# Designing a minibinder against RelE

How can a small protein grip a surface where oily side chains lie among charged ones? It has to cover the nonpolar patches without stranding a charge away from water or a partner. Our target is the addiction module toxin RelE from Collinsella, and the binder has 71 residues. All structures and binding outcomes here come from computation, not measurement.

Target sequence: MACEVLLSDTARHQRDAIILFLTEDARATQRASAFIDELDEVIARLAAYPEFYPLARDEKLARNGYRKANVAGYIVLHRHVDNRVYITNIFHERQDYARLV

Starting binder: MSRRMLVEYLRENGMDDIADELEKAIDSSREAPARVIVKIEEEYLDKFSEDVQSDVRMMAGALQDVLEEAQ

Backbone model:
């Protein structure tokens, strides 16, 4: 049975904000398409393989079970708890995101 | 959030000088908005709601590539 993948309210906001940011810049249209497609692929993969992606390299995040997938230069932080995967945040890879979680 | 939405947010929240600076930058070059948004993150972030703080942090992070490419 496929694992349920849930986006937090925060992650849904971040996804939408990223899409708006990328689509505003005509030179980033391909990046917006890539972000959308790759995020869909990560969600589908997590439903089938909840622990496919590695633990975050930050020690606090890893200790708390955070894993990361890279989606077009954005980091999809998630945790596998019971039979669900919670996508908690989507950050740009250049953000100092470990201190924000 | 788009860069133009940030201009509107700043104006609606009484930060007209920095809003005008950002709007002018958007019209002038690819690099100028990046510099202004980084300045906004550094100097104004604590004045914003949590969702706007998140958006500004994301934009500033993404725009570091633009600033490095311009050098």
């Amino acid at each position: 049975m496929a694992c349920e993948v849930l986006l937090s309210d925060t992650a849904r906001h971040q996804r939408d904000a990223i899409i708006l940011f990328l689509t505003e810049d005509a030179r980033a249209t391909q990046r917006a398409s890539a972000f959308i497609d790759e995020l869909d692929e990560v969600i589908a993969r997590l439903a089938a393989y909840p622990e496919f992606y590695p633990l975050a390299r930050d020690e606090k995040l890893a200790r708390n079970g955070y894993r990361k997938a890279n989606v077009a230069g954005y980091i999809v932080l998630h945790r596998h708890v019971d039979n669900r995967v919670y996508i908690t945040n989507i950050f740009h890879e250049r953000q100092d995101y470990a201190r924000l979680v | 959030m788009s860069r133009r939405m940030l201009v509107e947010y700043l104006r609606e929240n009484g930060m007209d000088d920095i809003a005008d600076e950002l709007e002018k930058a958007i019209d002038s070059s690819r690099e100028a908005p990046a510099r202004v948004i980084v300045k906004i993150e550094e100097e104004y972030l604590d004045k914003f709601s949590e969702d706007v703080q998140s958006d500004v942090r994301m934009m500033a992070g993404a725009l570091q590539d633009v600033l490095e490419e311009a050098q």

At the start, the binder's fourth helix lies across the target's His13, Phe21, His92 and Arg94, while its N-terminus meets target Ala17, Leu20 and Glu24. Mutations are always in the binder. Each variant is made from and compared with the reference, the best design so far.

## G61S

True or false: G61S costs the binder some binding?

Result: True, predicted binding falls. Gly61, in helix 4, only grazes the target's His92, Arg94 and Gln95. Serine packs against the first two, but binder Met58 loses target Ala17, which may outweigh the added contact.

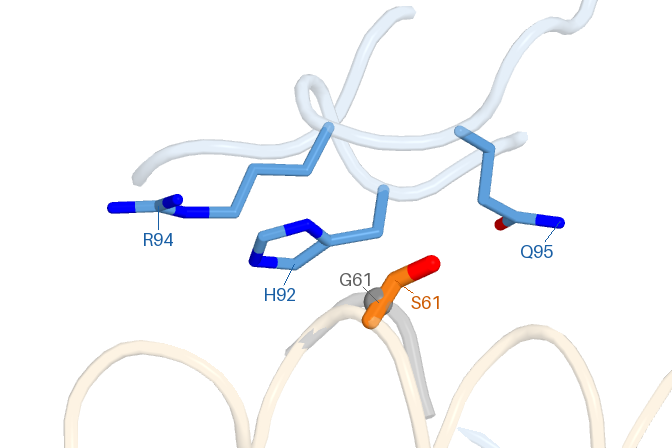
G61S beside target His92, Arg94 and Gln95, with the old side chain gray, the new one orange and target residues blue. Dashes in these pictures mark polar contacts in a single prediction; some don't hold up in repeat predictions, and the text doesn't count them.

## M58I

How is binding affected by M58I?

Result: Very negatively, in the prediction. Met58, also in helix 4, nestles among the target's Ala17, Ile18, Phe21 and Tyr74. With isoleucine, no reliable complex emerges. This shorter, branched side chain probably cannot follow methionine's path.

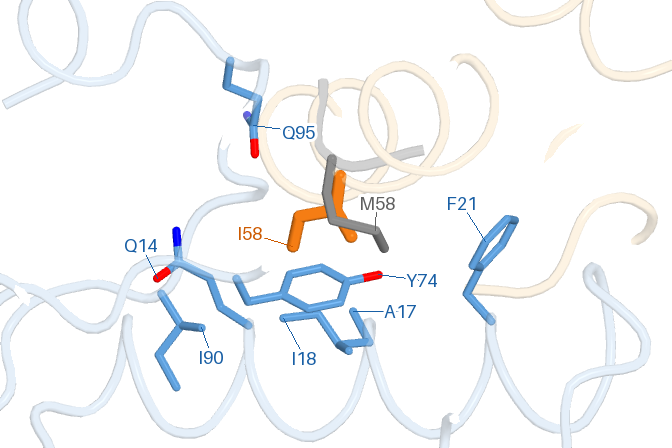
M58I with target Ala17, Ile18, Phe21 and Tyr74.

## S54T/D55A

Gain, loss or no change from S54T/D55A?

Result: A large predicted loss, with no dependable docking. In helix 4, Ser54 brushes target Gln14, and Asp55 packs against and hydrogen-bonds to target His13. Alanine cannot make that bond, though threonine's added methyl could also be responsible.

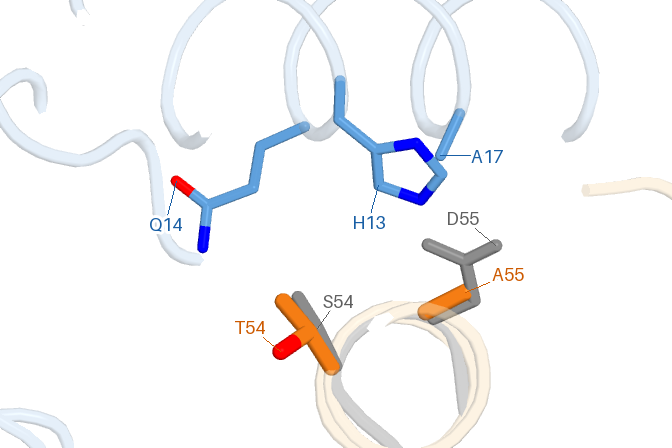
S54T/D55A overlaid on the reference pose, near target His13, Gln14 and Ala17.

## M1I

True or false: M1I weakens binding?

Result: True, computed binding drops sharply, and the binder's placement becomes uncertain. Met1, in the N-terminal loop, makes a backbone-to-backbone hydrogen bond with target Ala17. Isoleucine has the same backbone groups, so this contact does not explain the loss.

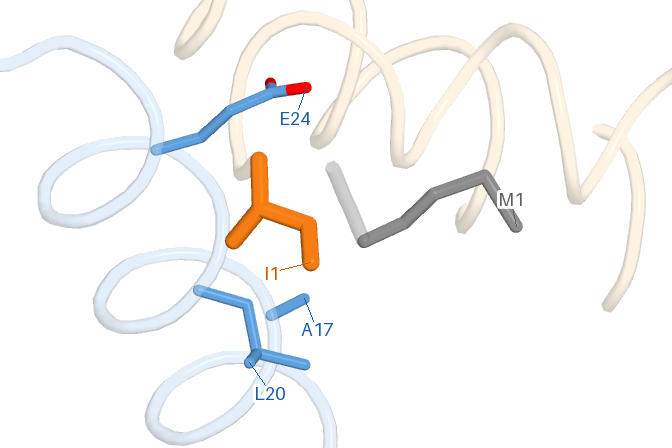
M1I overlaid on the reference pose, near target Ala17, Leu20 and Glu24.

## D51P/A62L/L63M

What does D51P/A62L/L63M do to binding?

Result: It greatly weakens predicted binding and leaves no trustworthy pose. Along helix 4, Asp51 rests on target His13, Ala62 on Phe21 and His92, and Leu63 on Phe21. Leucine may crowd the space alanine fills, or proline may disturb the helix, but no mutation is tested alone.

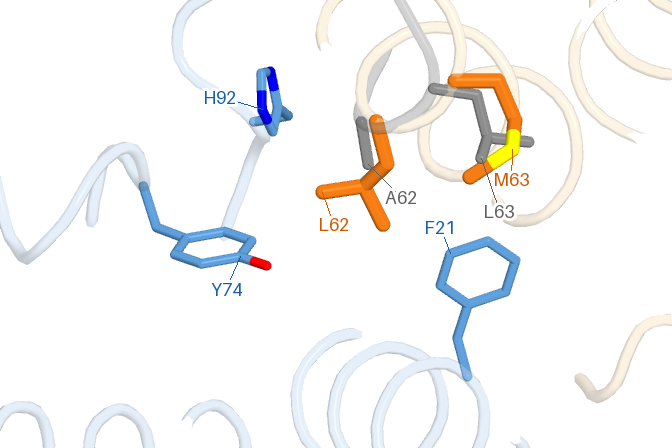
The A62L/L63M mutations with target Phe21, Tyr74 and His92.

## R3M

Gain, loss or no change from R3M?

Result: A predicted gain, making this the reference. Arg3, in helix 1, holds target Glu24 through packing, a salt bridge and a backbone hydrogen bond. Met3 instead packs against target Phe21 and Asp25, with a backbone hydrogen bond to the latter.

The binder shifts, and its residues 1, 2 and 4 give up contacts with target Ala17 and Glu24. Binder Glu41 and Glu50 gain salt bridges to target Arg94 and Arg99, and binder Arg30 bonds to the backbone of target Arg27. Covering an aromatic ring with methionine plausibly helps, though the repositioning may matter too.

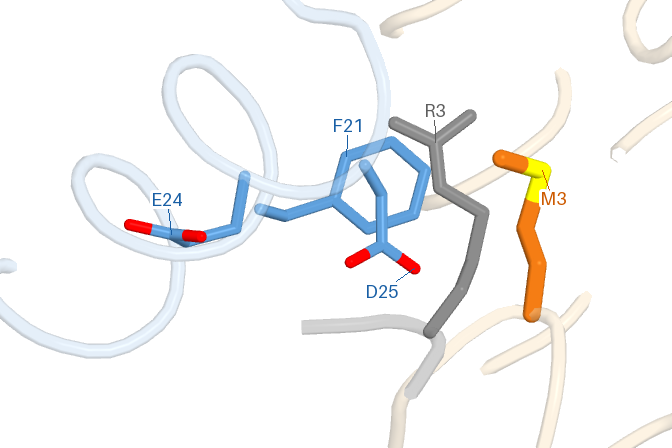
R3M with target Phe21, Glu24 and Asp25.

## Q64T/D65H

True or false: Q64T/D65H gives up some binding?

Result: True, modelled binding is far weaker, without a convincing pose. In the reference's helix 4, Gln64 skims target Arg94, while Asp65 forms a salt bridge with target Arg31 and a hydrogen bond with His92. Losing that negative charge is a plausible cause, although threonine also suits helices poorly.

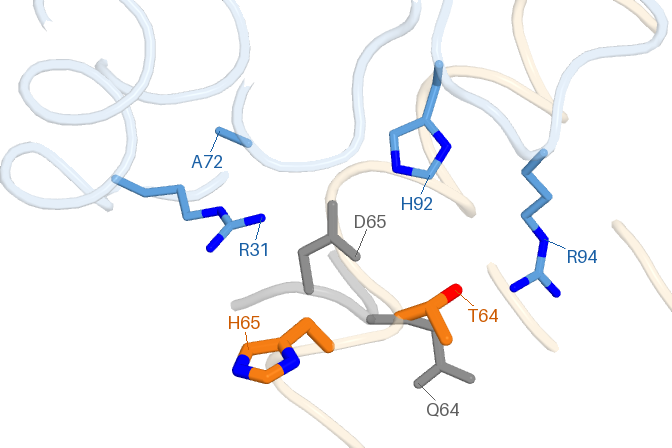
Q64T/D65H overlaid on the reference pose, near target Arg31, His92 and Arg94.

## D16N/P33R/G61S

How does binding respond to D16N/P33R/G61S?

Result: Positively, by prediction, and all three mutations enter the reference. Position 16, in helix 2, has no lasting target contact before or after. In helix 3, Pro33 has none either, while Arg33 approaches the like-charged target Arg27. Ser61 replaces glycine's backbone hydrogen bond to target His92 with packing on His92 and Arg94.

The pose shifts again: binder Asp51 and Asp55 regain target His13, while Met3 leaves target Phe21 and Arg30 loses its packing and bond with target Arg27. Since G61S alone hurts the starting design, its effect may depend on context, or its companions may compensate.

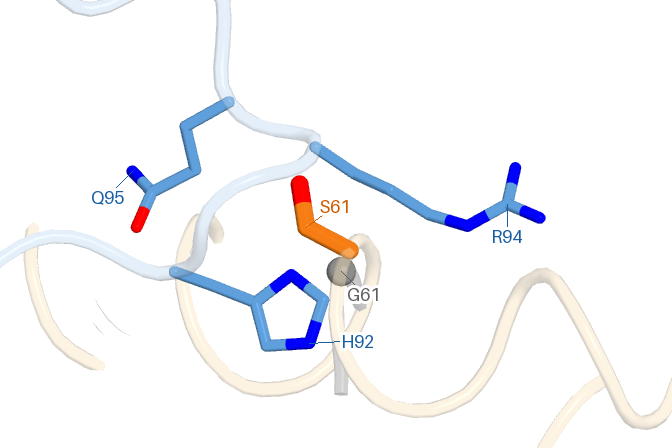
G61S near target His92, Arg94 and Gln95, with the earlier binder overlaid on the variant's pose.

## E43D/F48L

Gain, loss or no change from E43D/F48L?

Result: A computed gain, so this variant becomes the reference. Position 43 lies in helix 3 and position 48 in the following loop. Neither touches the target consistently before or after, so contacts do not explain the improvement.

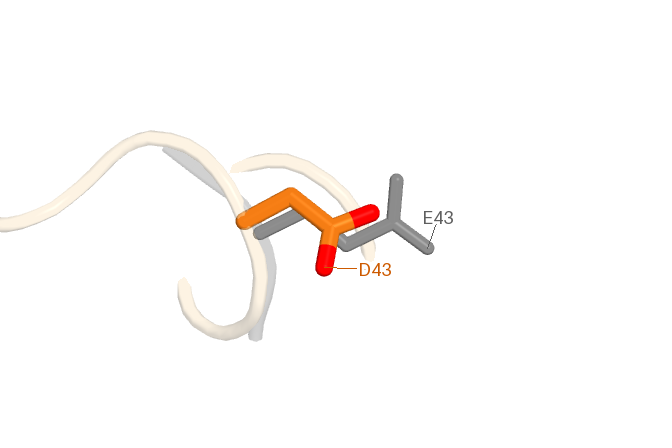
The E43D mutation, with no target residue near enough to draw.

## D55S/M58F/E68D

True or false: D55S/M58F/E68D costs binding?

Result: True, predicted binding falls steeply, and no pose is reliable. Three helix 4 contacts are altered together: Asp55's hydrogen bond to target His13, Met58's nonpolar packing, and Glu68's salt bridge to target Arg94. The shorter polar residues may miss their partners, or the rigid phenyl ring may fit badly.

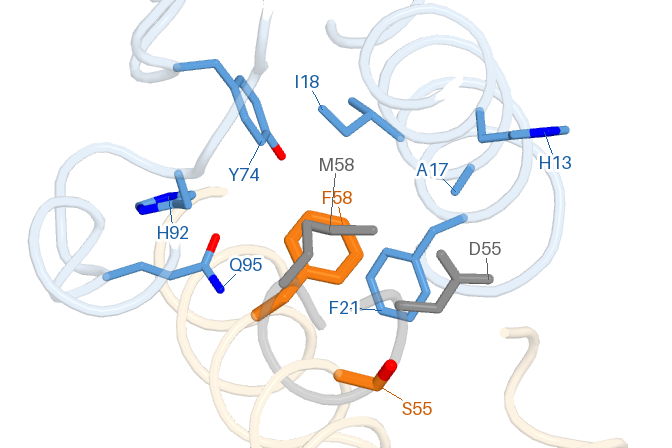
The D55S/M58F mutations with target His13, Ala17, Ile18, Phe21 and Tyr74.

## M58E

How is binding affected by M58E?

Result: Very negatively, with the prediction finding no settled complex. Glutamate is unbranched near the backbone, like methionine, but would bring a charge among the target's Ala17, Ile18, Phe21 and Tyr74. Burying it there is probably costly.

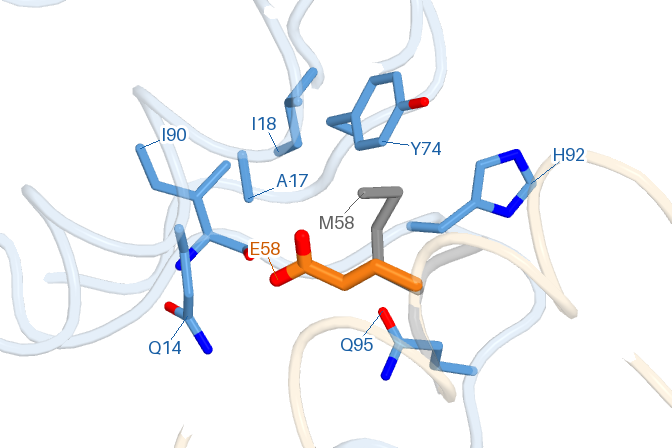
M58E overlaid on the reference pose, near target Ala17, Ile18 and Tyr74.

## M59Y

Gain, loss or no change from M59Y?

Result: A large predicted loss. Methionine and tyrosine at this helix 4 position both pack against target Phe21, but binder Ser54 loses its hydrogen bond to target Gln14. The bulkier ring may nudge the helix, though the contacts hardly account for so large a drop.

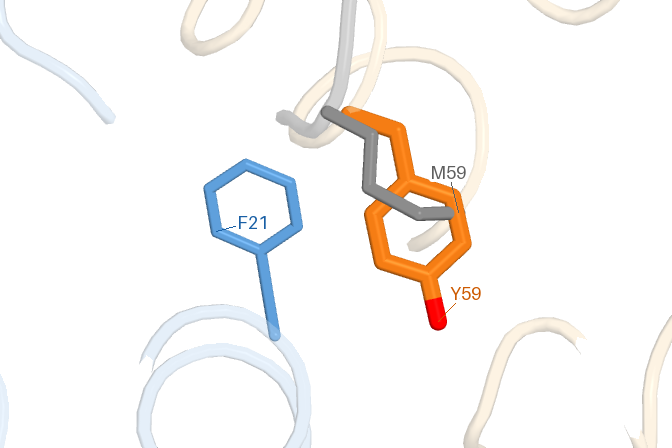
M59Y beside target Phe21.

## M3Y/M58A

True or false: M3Y/M58A reduces binding?

Result: True, expected binding is much weaker, and the docking is uncertain. In the current reference, Met3 again packs on target Phe21, and its backbone bonds to target Glu24. Tyrosine may crowd that spot, while alanine would leave much of Met58's nonpolar cradle empty. Their effects cannot be separated.

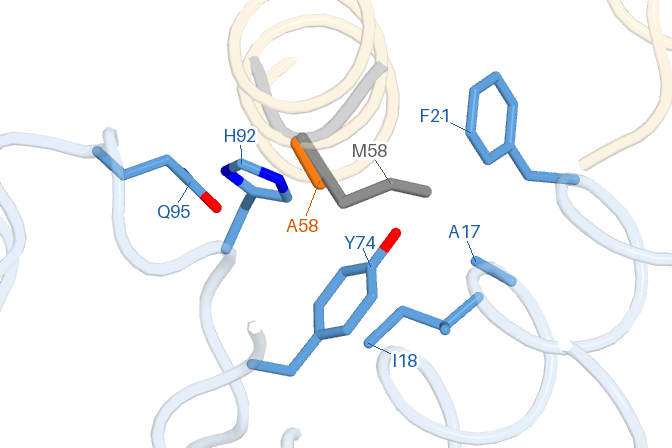
The M58A mutation overlaid on the reference pose, near target Ala17, Ile18, Phe21 and Tyr74.

## E68L

What does E68L do to binding?

Result: It lowers predicted binding. Glu68, near the end of helix 4, forms a salt bridge with target Arg94, whereas leucine finds no stable partner. Binder Ser2 picks up packing on target Leu20, apparently too little to replace the charge pair.

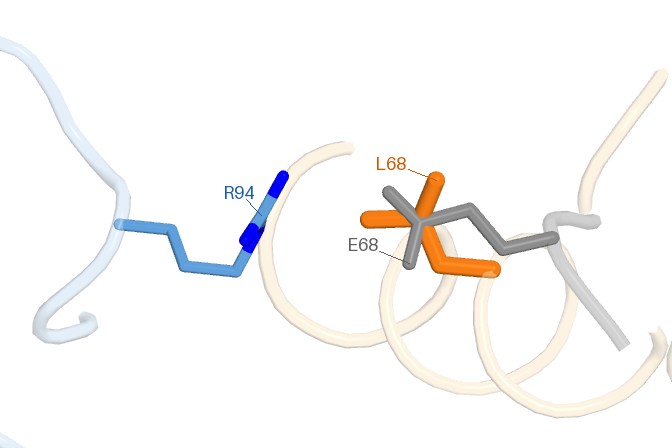
E68L beside target Arg94.

## M58L/S61Y

Gain, loss or no change from M58L/S61Y?

Result: A large modelled loss, with no credible pose. Leucine keeps position 58 nonpolar but branches where methionine does not. Tyrosine puts a large ring where little Ser61 fits against target His92 and Arg94. Either could spoil the fit.

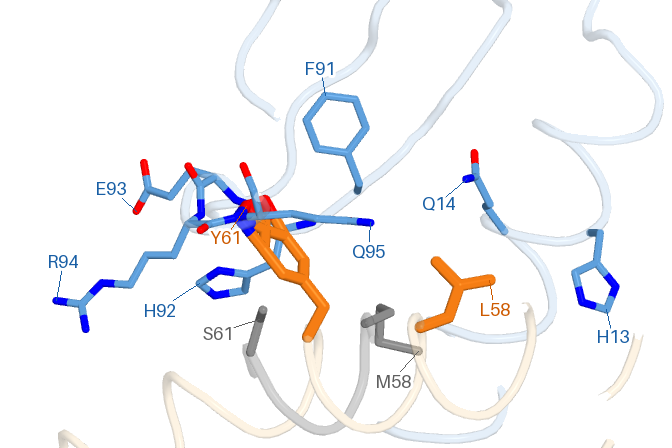
M58L/S61Y with target His13, Gln14, His92, Arg94 and Gln95.

## R4L

True or false: R4L costs the binder some binding?

Result: False, predicted binding is about the same, and the reference stands. Arginine and leucine at this helix 1 position both merely graze target Glu24, suggesting that the charge contributes little.

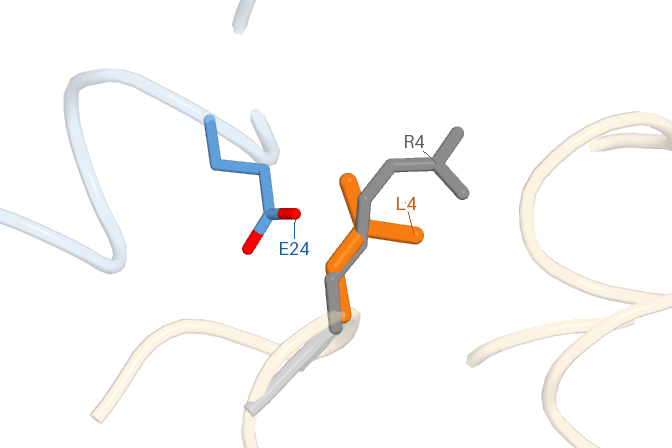
R4L beside target Glu24.

## The best design

The overall best carries R3M/D16N/P33R/E43D/F48L/G61S. It is predicted to bind far better than the start, with a confidently modelled interface.

Final binder: MSMRMLVEYLRENGMNDIADELEKAIDSSREARARVIVKIEEDYLDKLSEDVQSDVRMMASALQDVLEEAQ

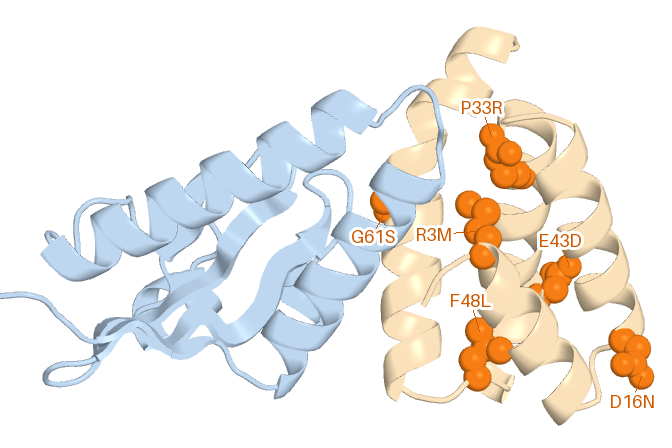
The final complex, with the target pale blue, the binder pale orange and side chains that differ from the start as orange spheres.

## What this target wants

The predictions favor a helix with a flexible nonpolar center and polar flanks. Binder Met58 fits among target Ala17, Ile18, Phe21 and Tyr74. Every variant replacing it fares far worse, although only isoleucine and glutamate are tested alone. Binder Met3, Met59, Ala62 and Leu63 complete the cover over target Phe21.

On one flank, the predictions favor keeping hydrogen bonds from binder Ser54 and Asp55 to target Gln14 and His13. On the other, they favor small residues at binder positions 61 and 62 beside target His92, and acids at 65 and 68 facing target Arg94. Evidence for these flanks comes mostly from combined mutations, with Glu68 the clearest isolated case.

The models argue against branching or charge at binder position 58, tyrosine at 59, and trading the acid at 68 for a nonpolar side chain.